Target, phenazine biosynthesis PhzF protein from Penicillium (possibly one domain of it): MKEAKVHVLRVSPPSPEGEDTIAVMLNAKDMPNQEMREVALRQGHMSGFVFPTPVGFEFCHYEIRFWTPQCELVRCSHVMIGTVWLLSKLGVTLQDNLRILTKCGLMDARSTKAVVNTDSTKGATWDI
Starting binder, a nanobody of 116 residues: QVQLQESGGGLVQPGGSLRLSCAASGDTSGLYLMGWYRQSPGKQRELVATIFLSGNTNHVYSVKGRFTISRENAKNAWYLQMNSLKPEDTGVYYCHAFDDDRRHSWGQGTQVTVSS

Folding the sequences together gives this model.
Amino acid sequence: MKEAKVHVLRVSPPSPEGEDTIAVMLNAKDMPNQEMREVALRQGHMSGFVFPTPVGFEFCHYEIRFWTPQCELVRCSHVMIGTVWLLSKLGVTLQDNLRILTKCGLMDARSTKAVVNTDSTKGATWDI
Amino acid sequence: QVQLQESGGGLVQPGGSLRLSCAASGDTSGLYLMGWYRQSPGKQRELVATIFLSGNTNHVYSVKGRFTISRENAKNAWYLQMNSLKPEDTGVYYCHAFDDDRRHSWGQGTQVTVSS
Repeated sequence: MKEAKVHVLRVSPPSPEGEDTIAVMLNAKDMPNQEMREVALRQGHMSGFVFPTPVGFEFCHYEIRFWTPQCELVRCSHVMIGTVWLLSKLGVTLQDNLRILTKCGLMDARSTKAVVNTDSTKGATWDI
Repeated sequence: QVQLQESGGGLVQPGGSLRLSCAASGDTSGLYLMGWYRQSPGKQRELVATIFLSGNTNHVYSVKGRFTISRENAKNAWYLQMNSLKPEDTGVYYCHAFDDDRRHSWGQGTQVTVSS
């Protein structure tokens, strides 16, 4: 049975739609679309799902999928910022520069100083 | 459920050009990442170039400036324009697609041979 831990973060500033809270699952390996949708719906927030890279994409460190409670998005800067911050905070990655596969393209992430304002989090500036 | 068919391979002299085509059929609605890989004799299959549904592209260093991946709007087809071909570009070229259920699809391969 797959371990499912969801991290809830607040990322500042809020999105143009006023949303500042995101959910992140760092271990989504083999998670189908329906399960990702159900997680986002249950959380009620923009949600990120981190996968290991697909076979043949070893030049990337991670794949990230983005969902709202209503639909999948091809990109979401708030979720990206929070996810990269969380990976660094938890020591999951030791690399200063991350290359991430998303549905809209490859994205480079570098650690910079940023504010991720949740009860339990700090963030990094996303330089992309 | 996606079937891929390559075309356009062949024999060419160094400095020449080829254009590979990949046609996709079946349930293509979830494809968001398409690409080309190649396999030289005795080596593992390696990425050459990718194109996303968004239009974003990526080319490996060894082919930058010489190869260009592209996609035709409204068609389930993508292409690899190969210019200034070198003997080290010789190999079997495979088209590849990746969908939103994380399924890979591969073509059967087309031979590209660059020799004088």

Both chains were numbered sequentially as shown, so the nanobody numbers follow no antibody scheme. Every structure and every binding outcome described here was computed by a model; none was measured.

The site on the target combined a greasy floor with a charged rim. Phe57, Phe59, Leu101 and Leu106 supplied most of the greasy surface, and Glu63, Arg65, Glu72 and Lys103 supplied the charge. In the starting model, the binder's CDR1 placed Tyr32 against the target's Glu63 and Lys103, and Leu33 on Phe57. From CDR2, Phe52 lay over Leu101 and Leu106, while Ser54 and Asn56 hydrogen-bonded to the backbone of Cys104. In CDR3, Phe98 rested on Pro54, Asp100 and Asp101 met Asn33, and Arg102 paired with Glu63. Framework residues Tyr37 and Leu47 touched Gly56 and Phe59.

The first step was D100L, in CDR3. The mutation seemed, in the prediction, to hurt binding badly, and the starting design remained the running best. Asp100 had hydrogen-bonded through its backbone to the target's Asn33 and Arg65, with its acidic side chain uncomfortably close to Glu72. With Leu100 the model found no dependable placement for the binder. Leucine probably suited these polar and charged neighbors poorly, although relief from Glu72 might have been expected to help.

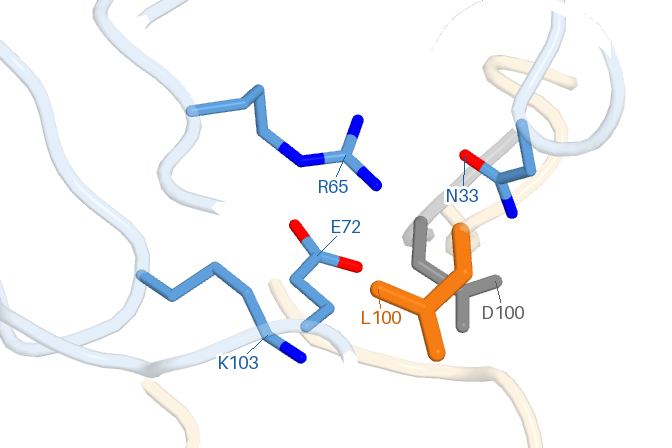
D100L in CDR3, shown near the target's Asn33, Arg65, Glu72 and Lys103, with the old side chain gray, the new one orange and the target's residues blue. Dashes in these pictures mark polar contacts in a single prediction; the text counts only contacts that most of the models share.

The next step, D101E, lengthened the neighboring acid by one carbon. The mutation improved predicted binding and was carried forward. Asp101 had hydrogen-bonded to the target's Asn33, and Glu101 did the same. Elsewhere, the binder's Phe52 lost its contact with Cys104. The listed contacts therefore did not explain the gain.

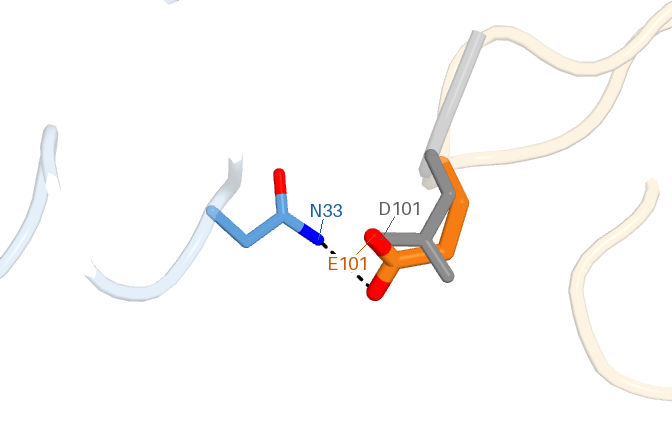
D101E in CDR3, facing the target's Asn33.

R102P then replaced a long, positively charged CDR3 side chain with a short, rigid one. The binder was predicted to bind the target far more loosely, and the mutation was dropped. Arg102 had lain on the target's Phe51, hydrogen-bonded to the backbone of Pro52 and formed a salt bridge with Glu63, despite the nearby positive charge of Arg65. No reliable pose remained with Pro102. Loss of the positive charge opposite Glu63 was a likely cause.

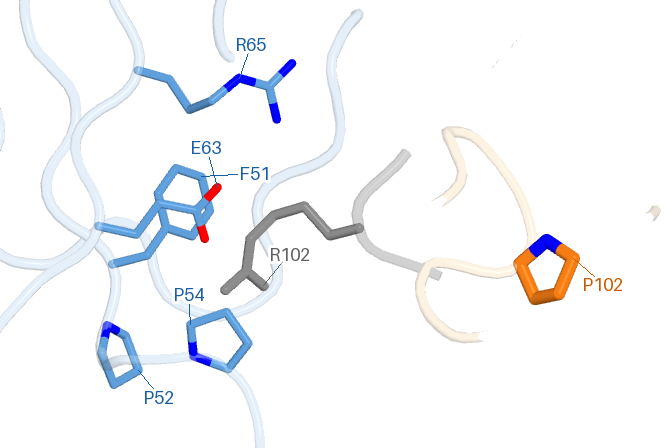
R102P in CDR3, laid onto the earlier design's pose beside the target's Phe51, Pro52, Pro54, Glu63 and Arg65.

Four mutations came together in the following step: Y32M, F52Y, N56I and H104N. Versus the running best, the combination was predicted to bind far worse, and it was set aside. Tyr32 had contacted Glu63 and Lys103, Phe52 had covered Leu101, Gly105 and Leu106, Asn56 had bonded to the backbone of Cys104, and His104 had made only marginal contact with the target. The model could no longer place the binder with confidence. The damage could not be assigned to any one mutation, though the loss of Tyr32's aromatic ring and hydrogen bond may have contributed.

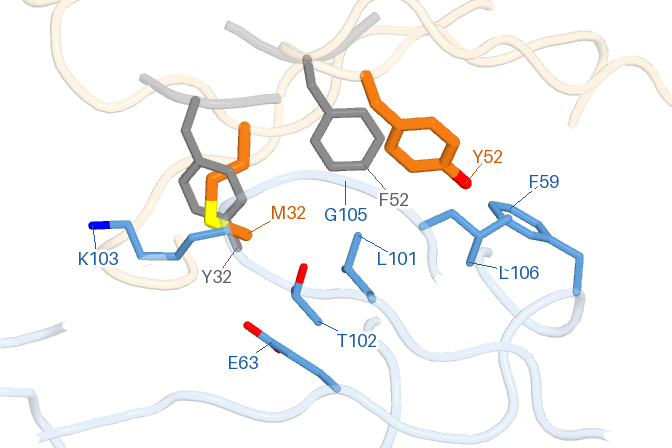
Y32M and F52Y, two of the four mutations, near the target's Phe59, Glu63, Leu101, Thr102, Lys103, Gly105 and Leu106.

F52Y was next made alone, adding a hydroxyl to the CDR2 ring. With it, the modelled binder held the target about as firmly as before, so the running best was kept. Tyr52 still lay on the target's Leu101 and Gly105 but lost Leu106, and Asn56 lost its bond to the backbone of Cys104. The retained aromatic ring probably preserved most of what mattered here.

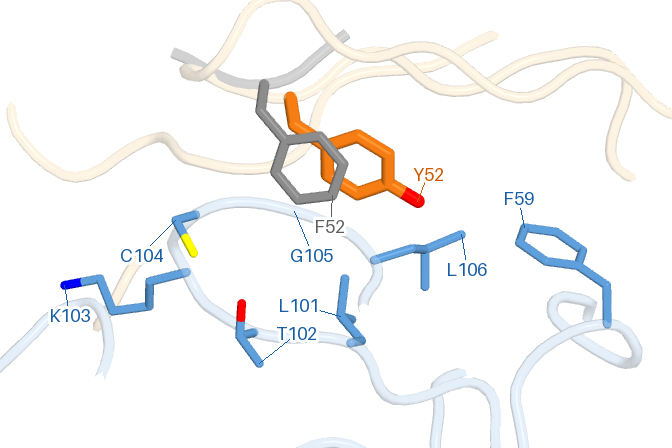
F52Y in CDR2, over the target's Phe59, Leu101, Thr102, Lys103, Cys104, Gly105 and Leu106.

F98Y made the same kind of change in CDR3. With this mutation the binder was expected to bind more tightly, and Tyr98 entered the running best. Phe98 had touched only the target's Pro54; Tyr98 touched Pro54, Phe57, Glu63 and Leu101 and hydrogen-bonded to Glu63. The binder's Phe52 and His104 also gained contacts, while Tyr37 lost its packing on Gly56. A ring with a polar tip plausibly suited a spot where greasy residues adjoined an acid.

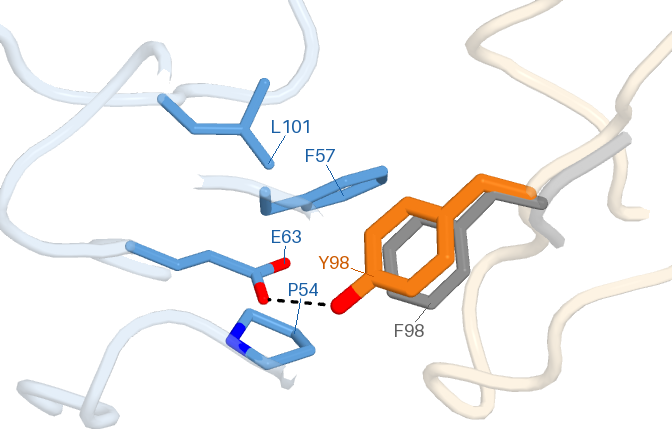
F98Y in CDR3, among the target's Pro54, Phe57, Glu63 and Leu101.

R102S returned to the arginine position with a small, neutral side chain. It seemed, by the model's estimate, to hurt binding severely, and Arg102 was retained. The arginine had packed on the target's Phe51 and paired with Glu63, whereas no trustworthy pose emerged with Ser102. As with proline, the missing positive charge and reach offered a reasonable explanation.

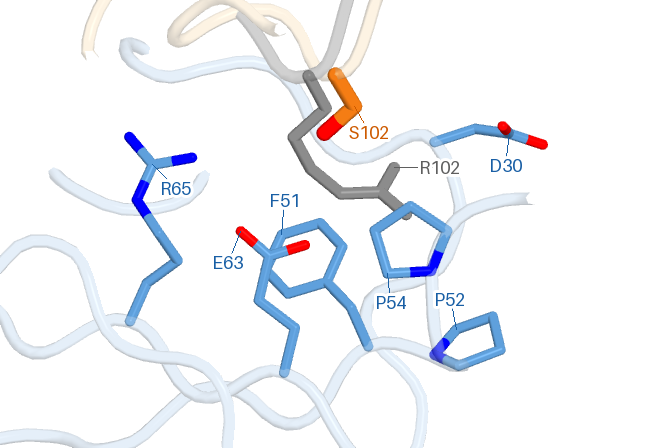
R102S in CDR3, near the target's Asp30, Phe51, Pro52, Pro54, Glu63 and Arg65.

The following step joined R102S to Y32V, L33V and N56Y. Together they greatly weakened predicted binding, and none was kept. Besides Arg102's contacts, the step altered Tyr32 at Glu63 and Lys103, Leu33 on Phe57 and Leu101, and Asn56 at the backbone of Cys104. The model again gave no firm placement. Since R102S alone had fared just as poorly, the other three mutations could not be judged.

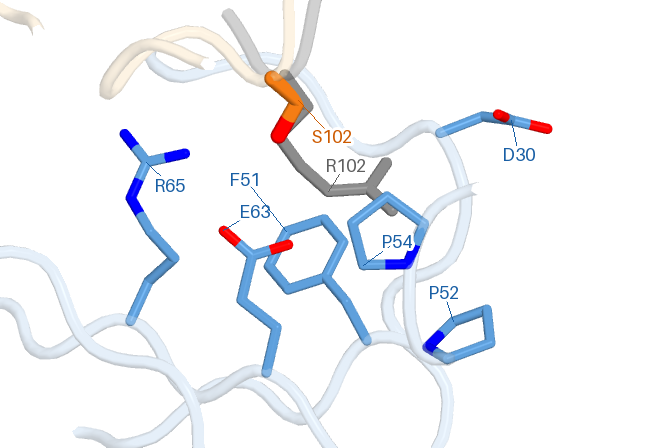
R102S, one of four mutations made together, near the target's Asp30, Phe51, Pro52, Pro54, Glu63 and Arg65.

Y32W and H104D were then made as a pair. The modelled binder bound the target more tightly, and both mutations were carried forward. Tyr32 had hydrogen-bonded to Glu63 and packed on Lys103; Trp32 gave up that bond but spread over Glu63, Leu101, Thr102 and Lys103. Asp104 merely grazed Pro54, where His104 had packed on Phe57. Tyr37 and Leu47 gained target contacts, while Phe52, His96 and Tyr98 each lost one. The larger aromatic surface of tryptophan may have helped, but the pair was not separated.

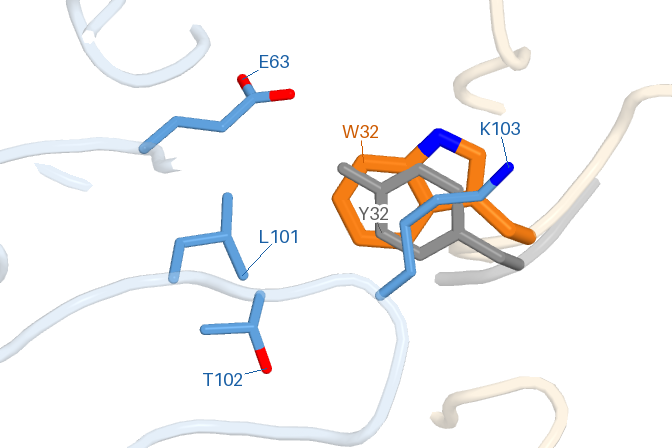
Y32W in CDR1, against the target's Glu63, Leu101, Thr102 and Lys103.

Another group of four followed: L31F, S54V, N58Y and E101D, the last restoring the original aspartate. Versus the running best, the group was predicted to bind better, and all four were adopted. Residue 31 made no steady target contact before or after. Val54 packed on Cys104 in place of Ser54's hydrogen bond to its backbone, and Tyr58 covered Phe59 as well as Leu106. Asp101 kept a hydrogen bond to the backbone of Asn33 but lost Glu101's packing on Pro32 and Asn33, while Asp100 gained packing on Asn33. Tyr58's added aromatic surface was a plausible contributor, not a proven one.

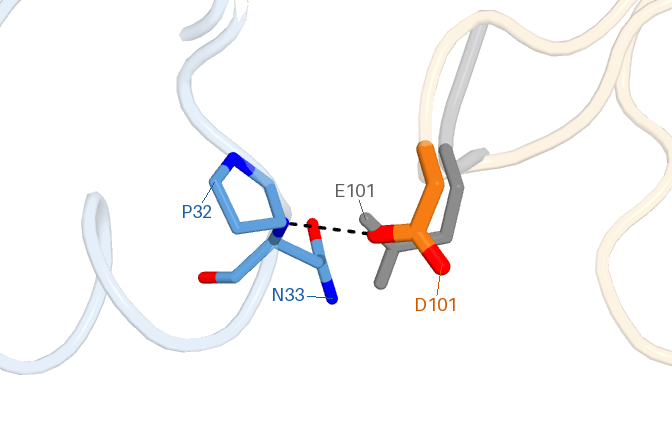
E101D in CDR3, one of four mutations made together, facing the target's Pro32 and Asn33.

W32Q exchanged the CDR1 tryptophan for a smaller, polar side chain. With it, the modelled binder held the target far less firmly, and Trp32 stayed. Gln32 kept contact with the target's Lys103 but lost Glu63, Leu101 and Thr102. Tyr37 shifted its hydrogen bond from the backbone of Val55 to that of Gly56, and Leu47 lost Gly56. The loss of broad aromatic surface fitted this result.

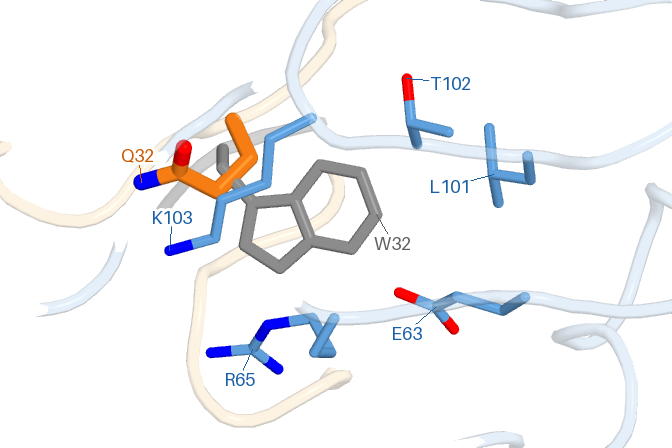
W32Q in CDR1, near the target's Glu63, Arg65, Leu101, Thr102 and Lys103.

Y98M replaced the CDR3 tyrosine with a flexible, nonpolar side chain. The binder was expected to bind less tightly, and Tyr98 was kept. Met98 still touched Pro54 but lost both packing and the hydrogen bond at Glu63. Trp32 also lost Thr102, and Leu33 lost Leu101. Methionine probably could not replace the tyrosine's polar hydroxyl beside the acid.

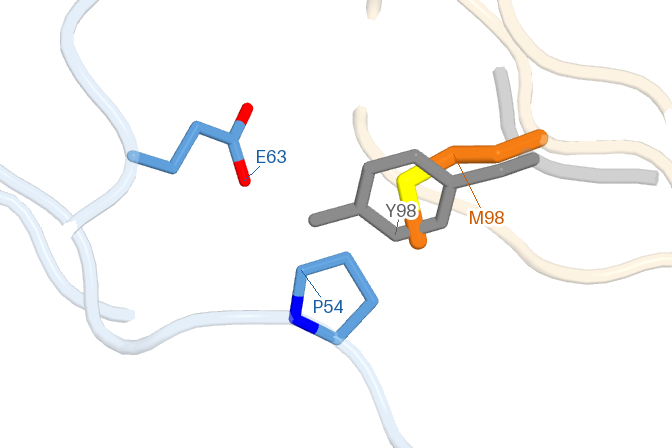
Y98M in CDR3, beside the target's Pro54 and Glu63.

F52Y reappeared alongside N56W, Y58W and R102N. This set seemed, in the prediction, to hurt binding, and the running best was unchanged. Tyr52 traded Leu106 for Lys103, Trp56 made no steady contact, and Trp58 kept Phe59 but lost Leu106. Asn102 still packed on Phe51 and hydrogen-bonded to Glu63 and Arg65. Loss of Arg102's charge may have mattered, but the combination hid each mutation's share.

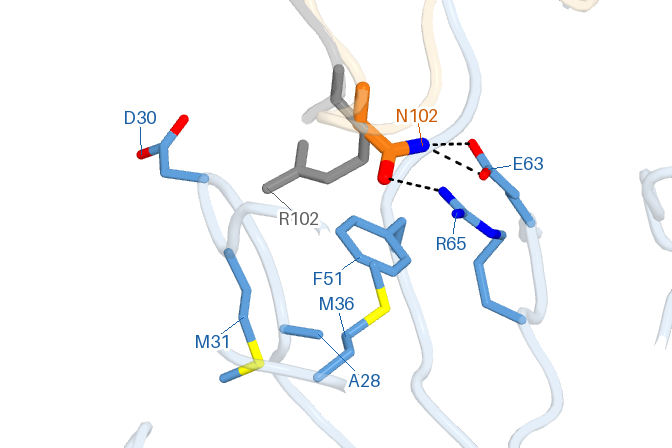
R102N, one of four mutations made together, near the target's Ala28, Asp30, Met31, Met36, Phe51, Glu63 and Arg65.

N56P changed the CDR2 asparagine alone. It had almost no effect on predicted binding and was not carried forward. Asn56 had hydrogen-bonded to the backbone of Cys104, while Pro56 made only slight contact with that residue. The bond therefore appeared to contribute little.

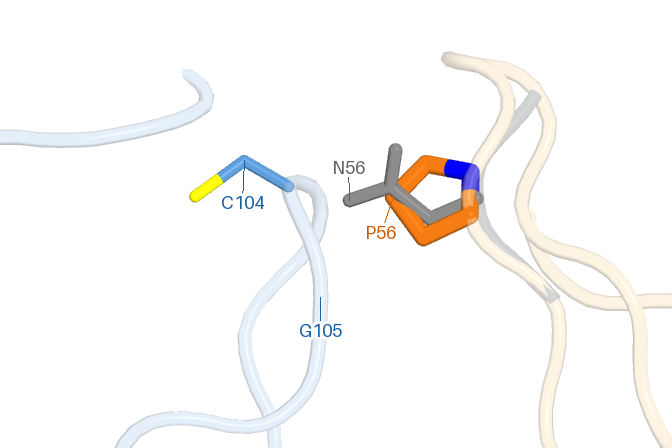
N56P in CDR2, near the target's Cys104 and Gly105.

N56T placed a small polar side chain at the same position. The binder was predicted to bind the target much like the running best, which again stood. Thr56 preserved the hydrogen bond to the backbone of Cys104. Together with proline's result, this suggested that position 56 was tolerant of modest changes.

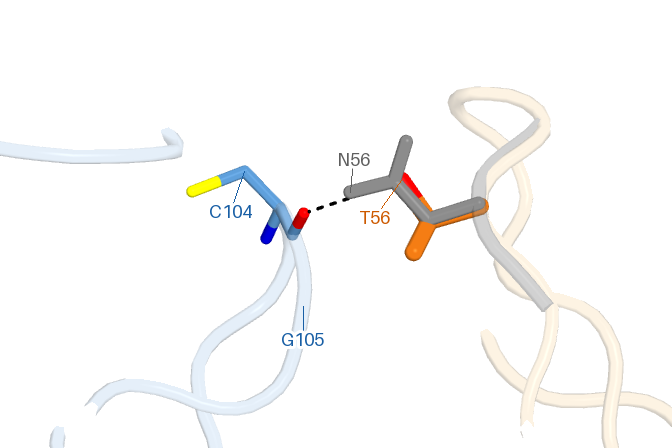
N56T in CDR2, near the target's Cys104 and Gly105.

L33R put a long, positively charged side chain into CDR1. Versus the running best, it was predicted to bind far worse, and Leu33 was retained. Arg33 still touched Phe57 but lost Leu101; Trp32 also lost Leu101, Phe52 lost Leu106 and Tyr98 lost Pro54. A charge on this greasy surface was probably poorly accommodated.

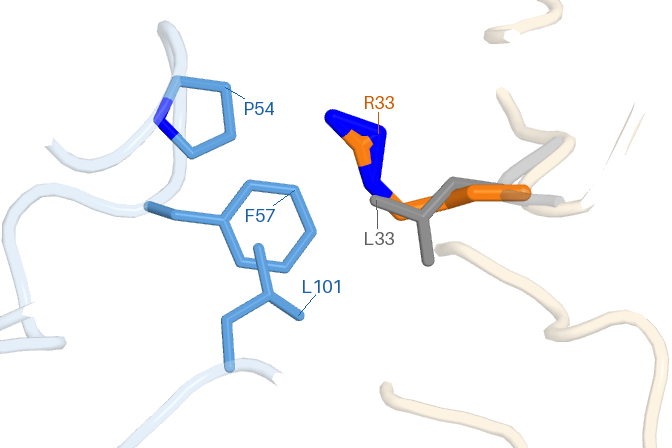
L33R in CDR1, near the target's Pro54, Phe57 and Leu101.

The overall best was thus the design reached with L31F, S54V, N58Y and E101D, predicted to bind far better than the start. It also carried Y32W, F98Y and H104D, and its modelled interface was confident.

Best design: QVQLQESGGGLVQPGGSLRLSCAASGDTSGFWLMGWYRQSPGKQRELVATIFLVGNTYHVYSVKGRFTISRENAKNAWYLQMNSLKPEDTGVYYCHAYDDDRRDSWGQGTQVTVSS

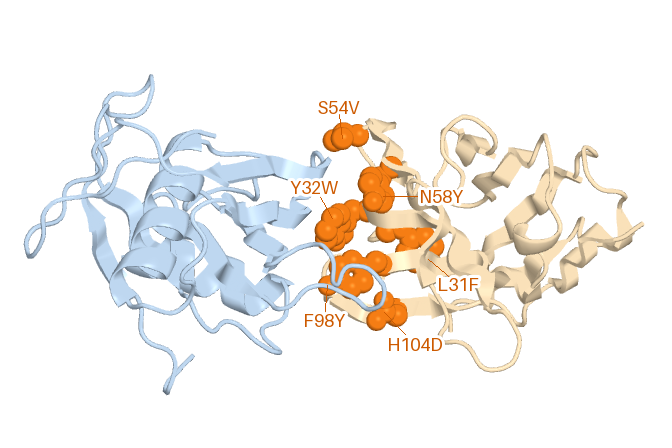
The whole final complex, with the target pale blue, the binder pale orange and the side chains that differ from the start shown as orange spheres.

For this target, the predictions favored a broad aromatic side chain at position 32, over Leu101, Thr102 and Lys103, and a greasy one at 33, facing Phe57 and Leu101. Glutamine at 32 and arginine at 33 were each costly. At 98 they favored tyrosine, which combined a ring with a hydrogen bond to Glu63; phenylalanine and methionine both ranked lower. Arginine at 102 was the safest choice near Phe51 and Glu63, since proline and serine failed alone and asparagine fell short only in company. An acid at 100 was preferable to leucine, and at 101 either acid could serve beside Asn33. An aromatic residue at 52 was favored, with phenylalanine and tyrosine nearly equivalent. Valine at 54 and tyrosine at 58 belonged to a successful group, so their separate value remained uncertain. Position 56 carried little of the predicted binding, as proline and threonine were both tolerated. The mutations to avoid were those that removed aromatic surface at 32, placed charge at 33 or took the positive charge from 102.